Sequence changes and predicted binding in a minibinder against a peptidoglycan binding protein

The target is a peptidoglycan binding protein from Alphaproteobacteria, and the chain used here may be only one domain of it.

Target sequence: MNTFESALAFVLQKEGGPAITDDPRDPGGLTRWGISKRAYPDLDIRNLTRDQAAAIYRRDYWDWAGCGNLPAGVALFHFDTAVNQGAGTAAKFLQLAAGVEADGKIGPKTLAAVQRARSADLLVEYAARRADHYGRLPHFPTYGLGWMRRLAACLALAITA

Starting binder sequence: DDDDNDVFGFFLRIFMKAMGKVFAKQIAKGKKITSEDFFSINPGGMSYEEFVKLIRKLAEDDDDPERESILNISDEELVKRVKNLFKKFAQ

In silico complex, binder last:
Amino acid sequence: MNTFESALAFVLQKEGGPAITDDPRDPGGLTRWGISKRAYPDLDIRNLTRDQAAAIYRRDYWDWAGCGNLPAGVALFHFDTAVNQGAGTAAKFLQLAAGVEADGKIGPKTLAAVQRARSADLLVEYAARRADHYGRLPHFPTYGLGWMRRLAACLALAITA
Amino acid sequence: DDDDNDVFGFFLRIFMKAMGKVFAKQIAKGKKITSEDFFSINPGGMSYEEFVKLIRKLAEDDDDPERESILNISDEELVKRVKNLFKKFAQ
Repeated sequence: MNTFESALAFVLQKEGGPAITDDPRDPGGLTRWGISKRAYPDLDIRNLTRDQAAAIYRRDYWDWAGCGNLPAGVALFHFDTAVNQGAGTAAKFLQLAAGVEADGKIGPKTLAAVQRARSADLLVEYAARRADHYGRLPHFPTYGLGWMRRLAACLALAITA
Repeated sequence: DDDDNDVFGFFLRIFMKAMGKVFAKQIAKGKKITSEDFFSINPGGMSYEEFVKLIRKLAEDDDDPERESILNISDEELVKRVKNLFKKFAQ
């Protein structure tokens, strides 16, 4: 199984898989595979297949966040972070972890720093930056245990990738 | 209070670094690590006193001004905070 397929399997599991939800309190509305009607108003969410969701995740998250240029474990963790926090925020955490300017743009300087690092050391620093972010959020008492559990699960998987 | 959030965020950063370093050693020895291992009592077979010394060392090496929130308290107080955090995550 390639790195994208491993990362996608993790994200789809954490996003509820094939379950269809339409919680009025969720600003995304109708959702399946973690893909919402709000984000994709022209999609038939109720009939969205795993393969269709995979194509969306590859294009709009994996490719958009630049995961394909990263070592396997880093790519997996970065993908999950981009799905969770957005590609710009994820890039800043990666840059802070790599010790380069955190401008949110993964360019040659960032990639060179990532390639020089031991992936396990980089992943620990990346996870620490993601945790720091969660701890600063005012909603941490309500949602923070869940956020930390997903972070820890992703890190355990990424470190062994 | 925003200052409390900044202190807590920094504490979580250092906590995650410490846990990550402990489990990187376990992985290098061929052990499998699960998410549950990050939130178990007695992290990675260390005493809490040993873990807190790692916490302090990592805070000393960080250049963030919030590091003083760790550096200015006793090891005994840090042990209490670490135990409380593990207790919350263990549910």

All structures and outcomes here are computed, not measured: each verdict on binding reflects how a structure prediction model scores the interface of that variant.

The first design carries R13→Y/I27→T, two mutations in the binder's first helix. Their predicted effect on binding, judged against the parent sequence, is neutral. In the parent, R13 lies against A128, R129 and D132 of the target and forms a salt bridge with D132, although its positive charge is also close to R129 and R136. Y13 keeps the contacts with those three residues and adds a hydrogen bond to E125. T27 still touches I159, as I27 did. The lost salt bridge may be offset by the new hydrogen bond and by relief from the neighbouring arginines. The parent sequence is unchanged.

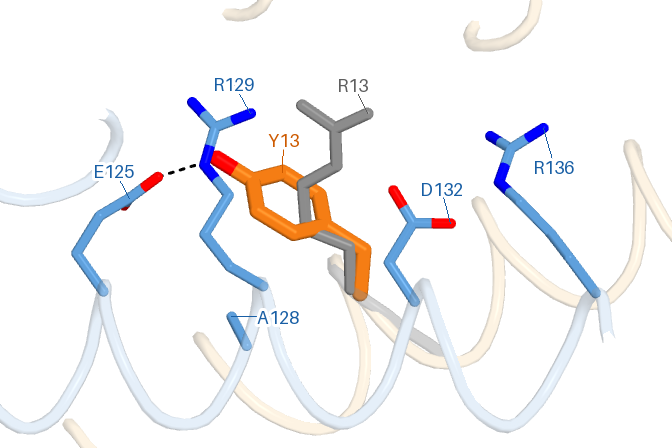
Close-up of R13→Y, with the old side chain in gray, the new one in orange and target residues E125, A128, R129, D132 and R136 in blue. Only one of the repeated predictions is pictured each time, with dashes for its possible hydrogen bonds; a bond that most other predictions lack is treated as absent in the text.

The next design combines N5→R/A24→V, again in helix 1. The change seems to help, as a prediction. N5 rests against R136 of the target; R5 does the same, reaches P138 as well, and its side chain hydrogen-bonds to the backbone of R136. A24 has no steady contact, whereas V24 meets A120 and I159. A likely reason is that the longer and the greasier side chain each add contact, but the two mutations are not separated. Both are carried forward into the parent sequence.

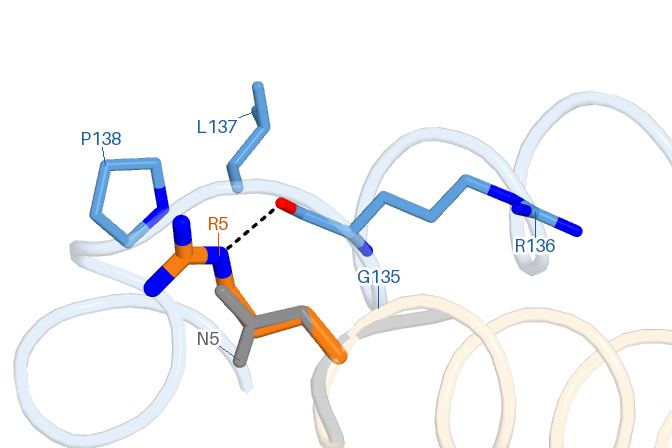
Close-up of N5→R, with target residues G135, R136, L137 and P138.

G9→Y/V24→D follows, with both positions in helix 1. Benchmarked against the parent sequence, this variant is predicted to rank far lower for binding. G9 makes only slight contact with D132, G135 and R136 of the target, and V24 sits on A120 and I159. In the variant, the model cannot place either new side chain with confidence. Tyrosine is much bulkier than glycine, and aspartate puts a charge where a greasy side chain had been, so either could be responsible. The parent sequence stays as it was.

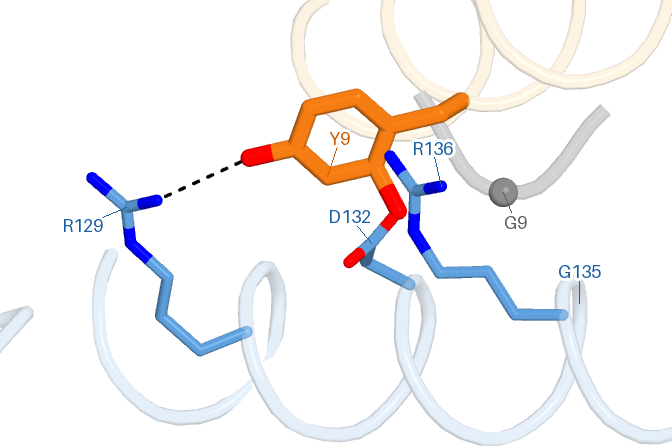
Close-up of G9→Y, with target residues R129, D132, G135 and R136.

The D6→N/F8→Y design changes two residues near the start of helix 1. The modelled effect on binding, judged against the parent sequence, is neutral. D6 forms a salt bridge with R136 of the target, and N6 replaces it with a hydrogen bond to the same residue. F8 lies against G135 and F140, and Y8 keeps both contacts. The likely reading is that a polar partner for R136 is enough here, and that the ring at position 8 matters more than its extra hydroxyl. Neither mutation is kept.

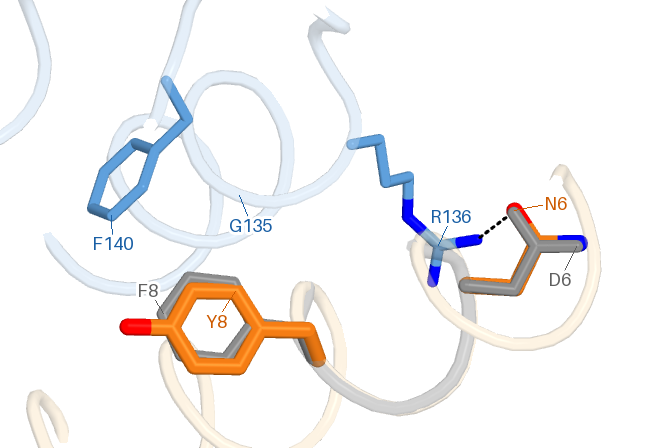
Close-up of F8→Y and D6→N, with target residues G135, R136 and F140.

R13→E/F38→H pairs a charge reversal in helix 1 with a mutation in a loop. In the model, the change seems to do nothing for binding overall. E13 still touches A128 and D132, but the salt bridge with D132 gives way to two like charges close together. E13 also no longer places a positive charge near R129 and R136, which may balance the loss. F38 contacts A152 and L155 of the target, while H38 contacts A152 and A153. The parent sequence keeps R13 and F38.

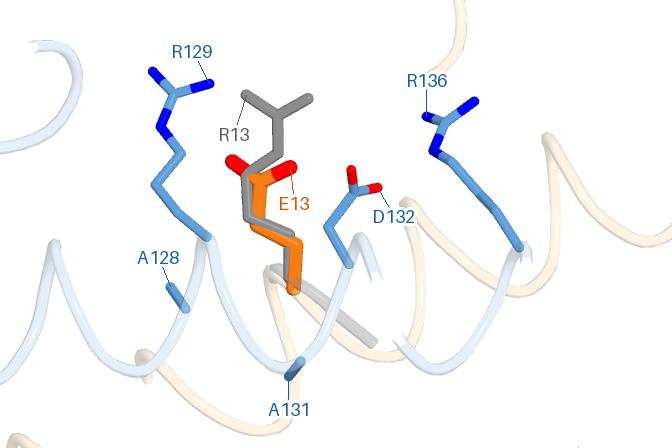
Close-up of R13→E, with target residues A128, R129, A131, D132 and R136.

M16→L/F39→L trims one residue in helix 1 and one in a loop. Benchmarked against the parent sequence, the variant is predicted to rank equally for binding. M16 nestles among A128, A131, M148 and L151 of the target, and L16 keeps all of these except M148. F39 touches M148 and A152, whereas L39 touches R149 and A152. Leucine is still hydrophobic, which probably explains why these positions tolerate it. The design does not replace the parent.

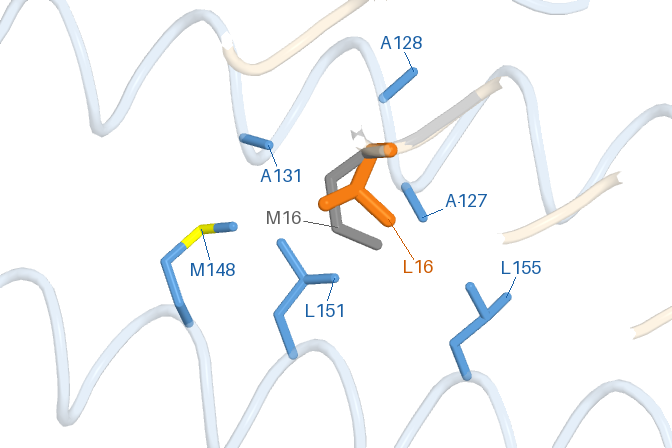
Close-up of M16→L, with target residues A127, A128, A131, M148, L151 and L155.

K88→D/Q91→E acts at the far end of the binder, in helix 4 and the tail after it. The predicted effect on binding, judged against the parent sequence, is neutral. K88 has only marginal contact with L145 and R149 of the target; D88 lies against L145, and its backbone hydrogen-bonds to R149. Q91 makes a backbone hydrogen bond to R149 that E91 loses. One such bond is gained as another goes, which fits the even result. Neither mutation is adopted.

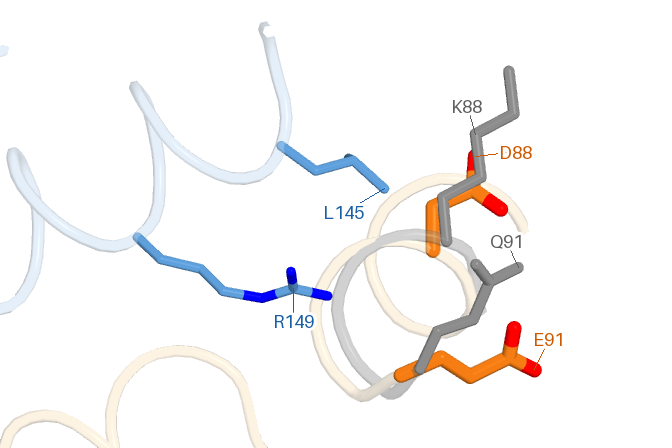
Close-up of K88→D and Q91→E, with target residues L145 and R149.

F10→L/G20→R returns to helix 1. The change seems to hurt binding badly, according to the model. Position 10 makes only marginal contact with D132 and R136 of the target, before and after. G20 scarcely meets V124, while R20 lies against V124 and forms a salt bridge with D121. That gain does not rescue the design, and V24 loses its contacts with A120 and I159. The contacts do not show which mutation is to blame. The parent sequence stands.

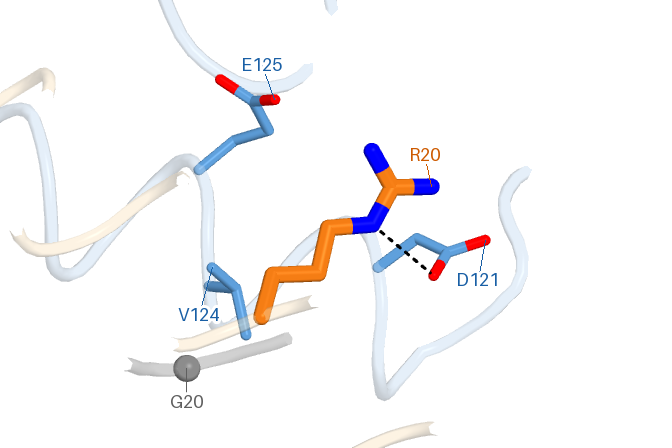
Close-up of G20→R, with target residues D121, V124 and E125.

In R5→K/F38→A, one mutation revisits the arginine gained at position 5 and the other shortens a loop phenylalanine. Benchmarked against the parent sequence, the variant is expected to rank equally for binding. K5 still lies against R136 and P138 of the target but loses the side-chain hydrogen bond to the R136 backbone. F38 contacts A152 and L155, and A38 keeps only a trace of contact with A152. Lysine's similar length and charge may make it an adequate substitute. R5 and F38 remain.

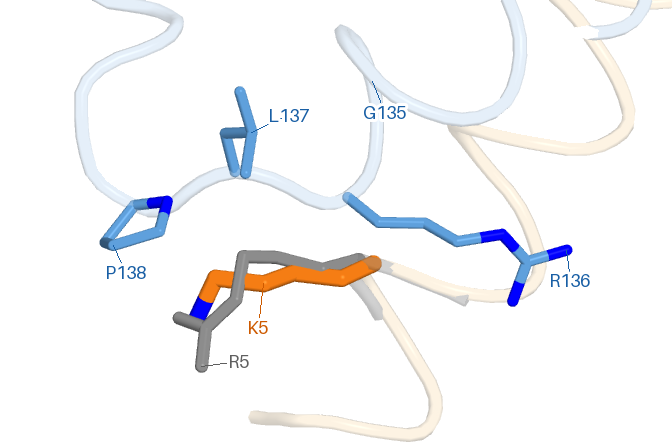
Close-up of R5→K, with target residues G135, R136, L137 and P138.

S35→A/G44→L changes two loop positions. The predicted effect on binding, judged against the parent sequence, is an improvement. S35 and A35 touch the same target residues, A152 and A153, and neither G44 nor L44 has a steady contact with the target. The contacts therefore do not explain the gain, though a nonpolar side chain does suit two alanines better than a hydroxyl. The mutations are not tested apart, and both enter the parent sequence.

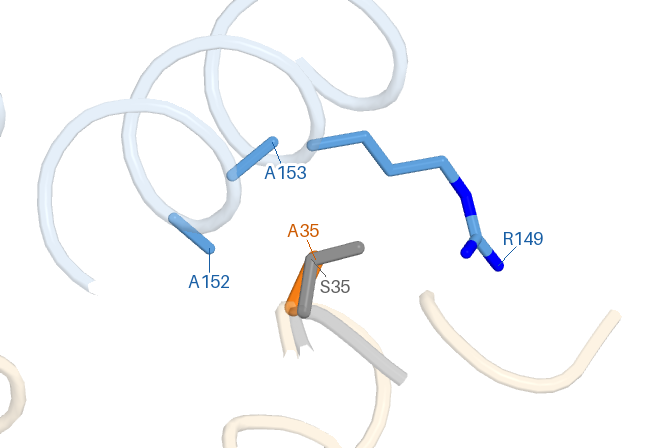
Close-up of S35→A, with target residues R149, A152 and A153.

The R13→W/K17→Y design places two aromatic residues in helix 1. The change seems to hurt binding severely in the model's ranking. W13 still lies against A128, R129 and D132 of the target but has no salt bridge with D132. K17 pairs with E125 through a salt bridge; Y17 touches V124 and E125 without one. Losing two charge pairs at once is a plausible cause, though the share of each mutation is unknown. The parent sequence is retained.

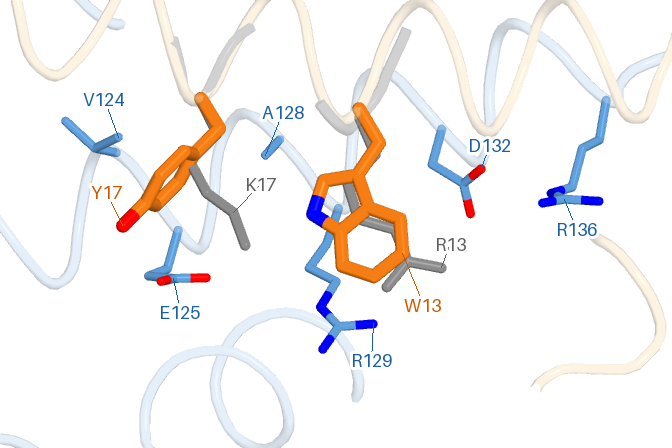
Close-up of R13→W and K17→Y, with target residues V124, E125, A128, R129, D132 and R136.

D6→K/R13→H alters two charged positions in helix 1. Benchmarked against the parent sequence, the variant is predicted to rank equally for binding. K6 gives up the salt bridge with R136 of the target and merely lies against it, despite the matching charges. H13 keeps the contacts with A128, R129 and D132 and exchanges the salt bridge with D132 for a hydrogen bond. That polar link may be sufficient at position 13. Neither mutation is carried forward.

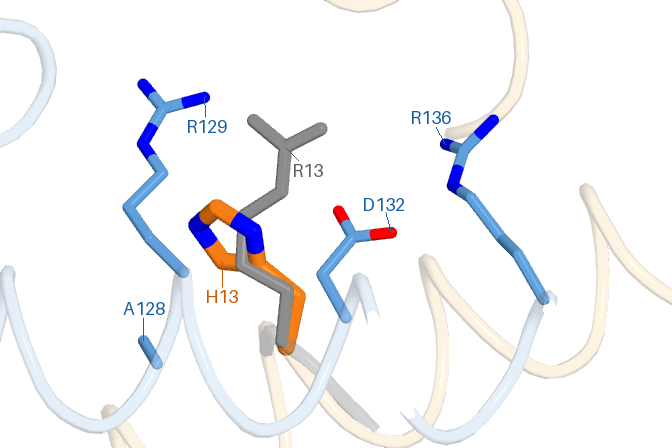
Close-up of R13→H, with target residues A128, R129, D132 and R136.

R13→H/F89→Y keeps the same histidine and adds a mutation in helix 4. The computed effect on binding, judged against the parent sequence, is neutral. H13 again hydrogen-bonds to D132. F89 rests on L145 and M148 of the target, with a backbone hydrogen bond to R149; Y89 keeps all of this and also reaches F140. Since tyrosine retains the aromatic ring, the even result is unsurprising. The parent sequence does not change.

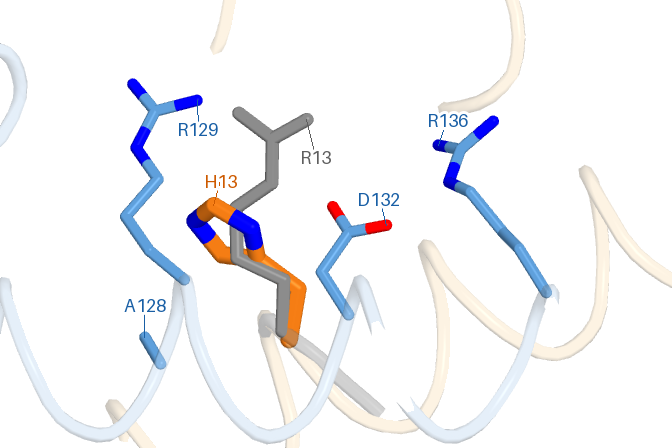
Close-up of R13→H in the design that also carries F89→Y, with target residues A128, R129, D132 and R136.

R13→K/A90→G is a milder pair, in helices 1 and 4. By the model's estimate, the change seems to do nothing for binding. K13 preserves the positive charge, the contacts with A128, R129 and D132 and the salt bridge's partner nearby, though the salt bridge itself is no longer seen. A90 has only marginal contact with R149 of the target, and G90 has no steady one. Little is lost at either site, and the parent sequence stays in place.

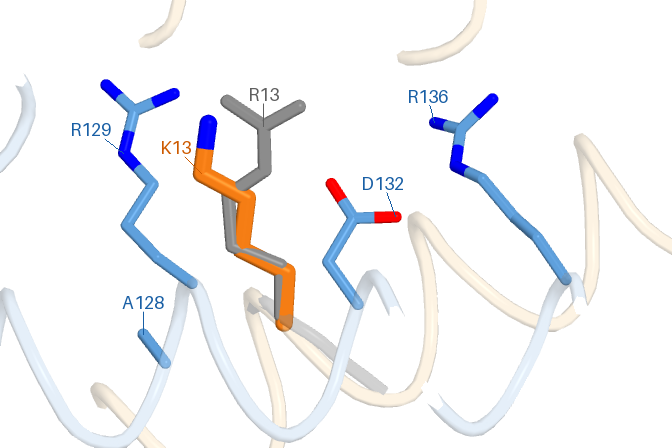
Close-up of R13→K, with target residues A128, R129, D132 and R136.

D2→E/K88→Q affects the start of helix 1 and helix 4. Benchmarked against the parent sequence, the variant is predicted to rank equally for binding. Neither D2 nor E2 has a steady contact with the target, and both K88 and Q88 only just reach L145. Mutations this far from firm contact would be expected to matter little. They are not adopted.

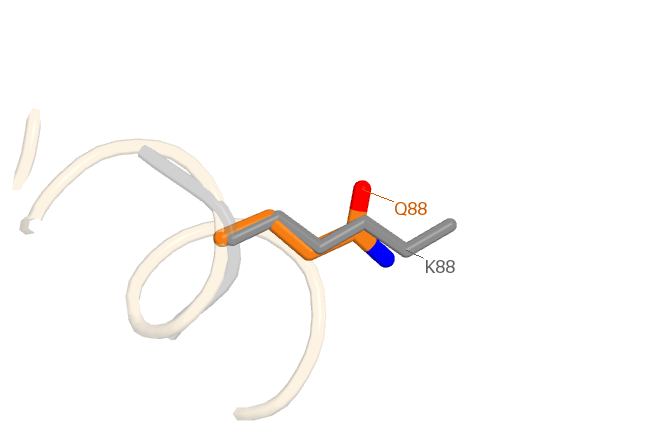
Close-up of K88→Q, with no target residue close enough to be drawn.

G20→I/F89→E joins a helix 1 mutation to one in helix 4. The predicted effect on binding, judged against the parent sequence, is a large reduction. I20 gains contacts with V124 and L155 of the target. F89, however, lies against L145 and M148, and E89 has no steady contact at all. A charged side chain is a poor match for those hydrophobic residues, which probably contributes, although G20→I may also do harm. The parent sequence is kept.

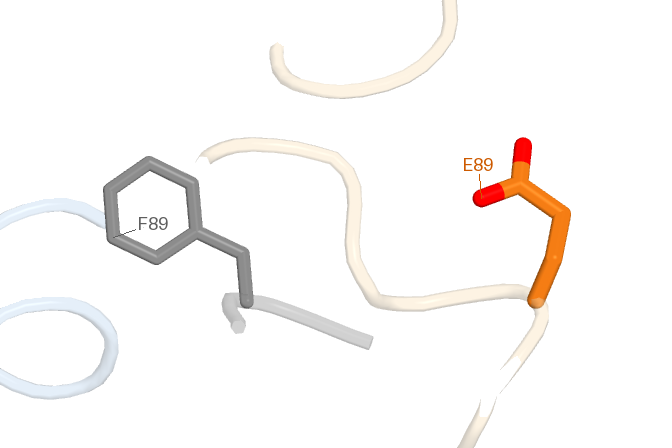
Close-up of F89→E, with the old binder laid onto the new pose and no target residue close enough to be drawn.

The best design overall is therefore the starting sequence with N5→R, A24→V, S35→A and G44→L. It is predicted to bind better than the start, and its modelled interface is confident.

Final binder sequence: DDDDRDVFGFFLRIFMKAMGKVFVKQIAKGKKITAEDFFSINPLGMSYEEFVKLIRKLAEDDDDPERESILNISDEELVKRVKNLFKKFAQ

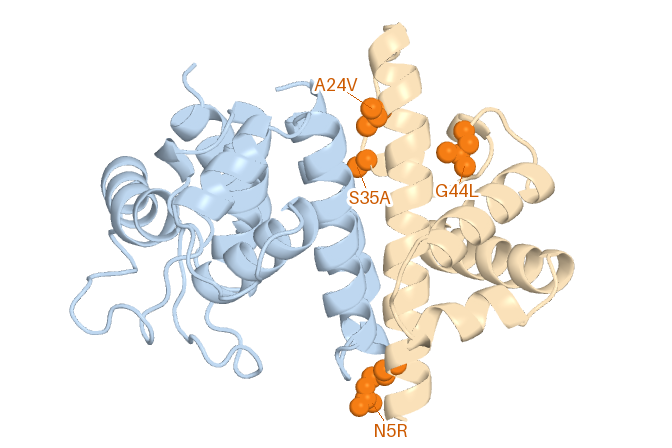
The whole final complex, with the target in pale blue, the binder in pale orange and the side chains that differ from the start as orange spheres.

The predictions favor a binder whose first helix carries most of the interface, supported by the loop at positions 35 to 39 and by F89 in helix 4. Position 5 suits a long, positively charged side chain beside R136 and P138: arginine arrives with an improvement, and lysine holds level. Position 24 favors a small hydrophobic residue near A120 and I159; aspartate there belongs to a much weaker design, though G9→Y shares the blame. Position 8 accepts either phenylalanine or tyrosine, and position 16 either methionine or leucine.

Position 13 is forgiving. Tyrosine, glutamate, histidine and lysine all leave the prediction level, so the salt bridge with D132 does not appear essential, and tryptophan fails only alongside K17→Y. Position 6 likewise tolerates asparagine and lysine. K17, which pairs with E125, is best left alone until its mutation is tested singly.

At position 89, an aromatic side chain suits L145 and M148, and a negative charge is best avoided. Alanine at position 35 accompanies an improvement, but G44→L came with it. G20 deserves caution: arginine and isoleucine both appear in much weaker designs, each time with a second mutation. Testing these pairs one mutation at a time would show which residues truly matter.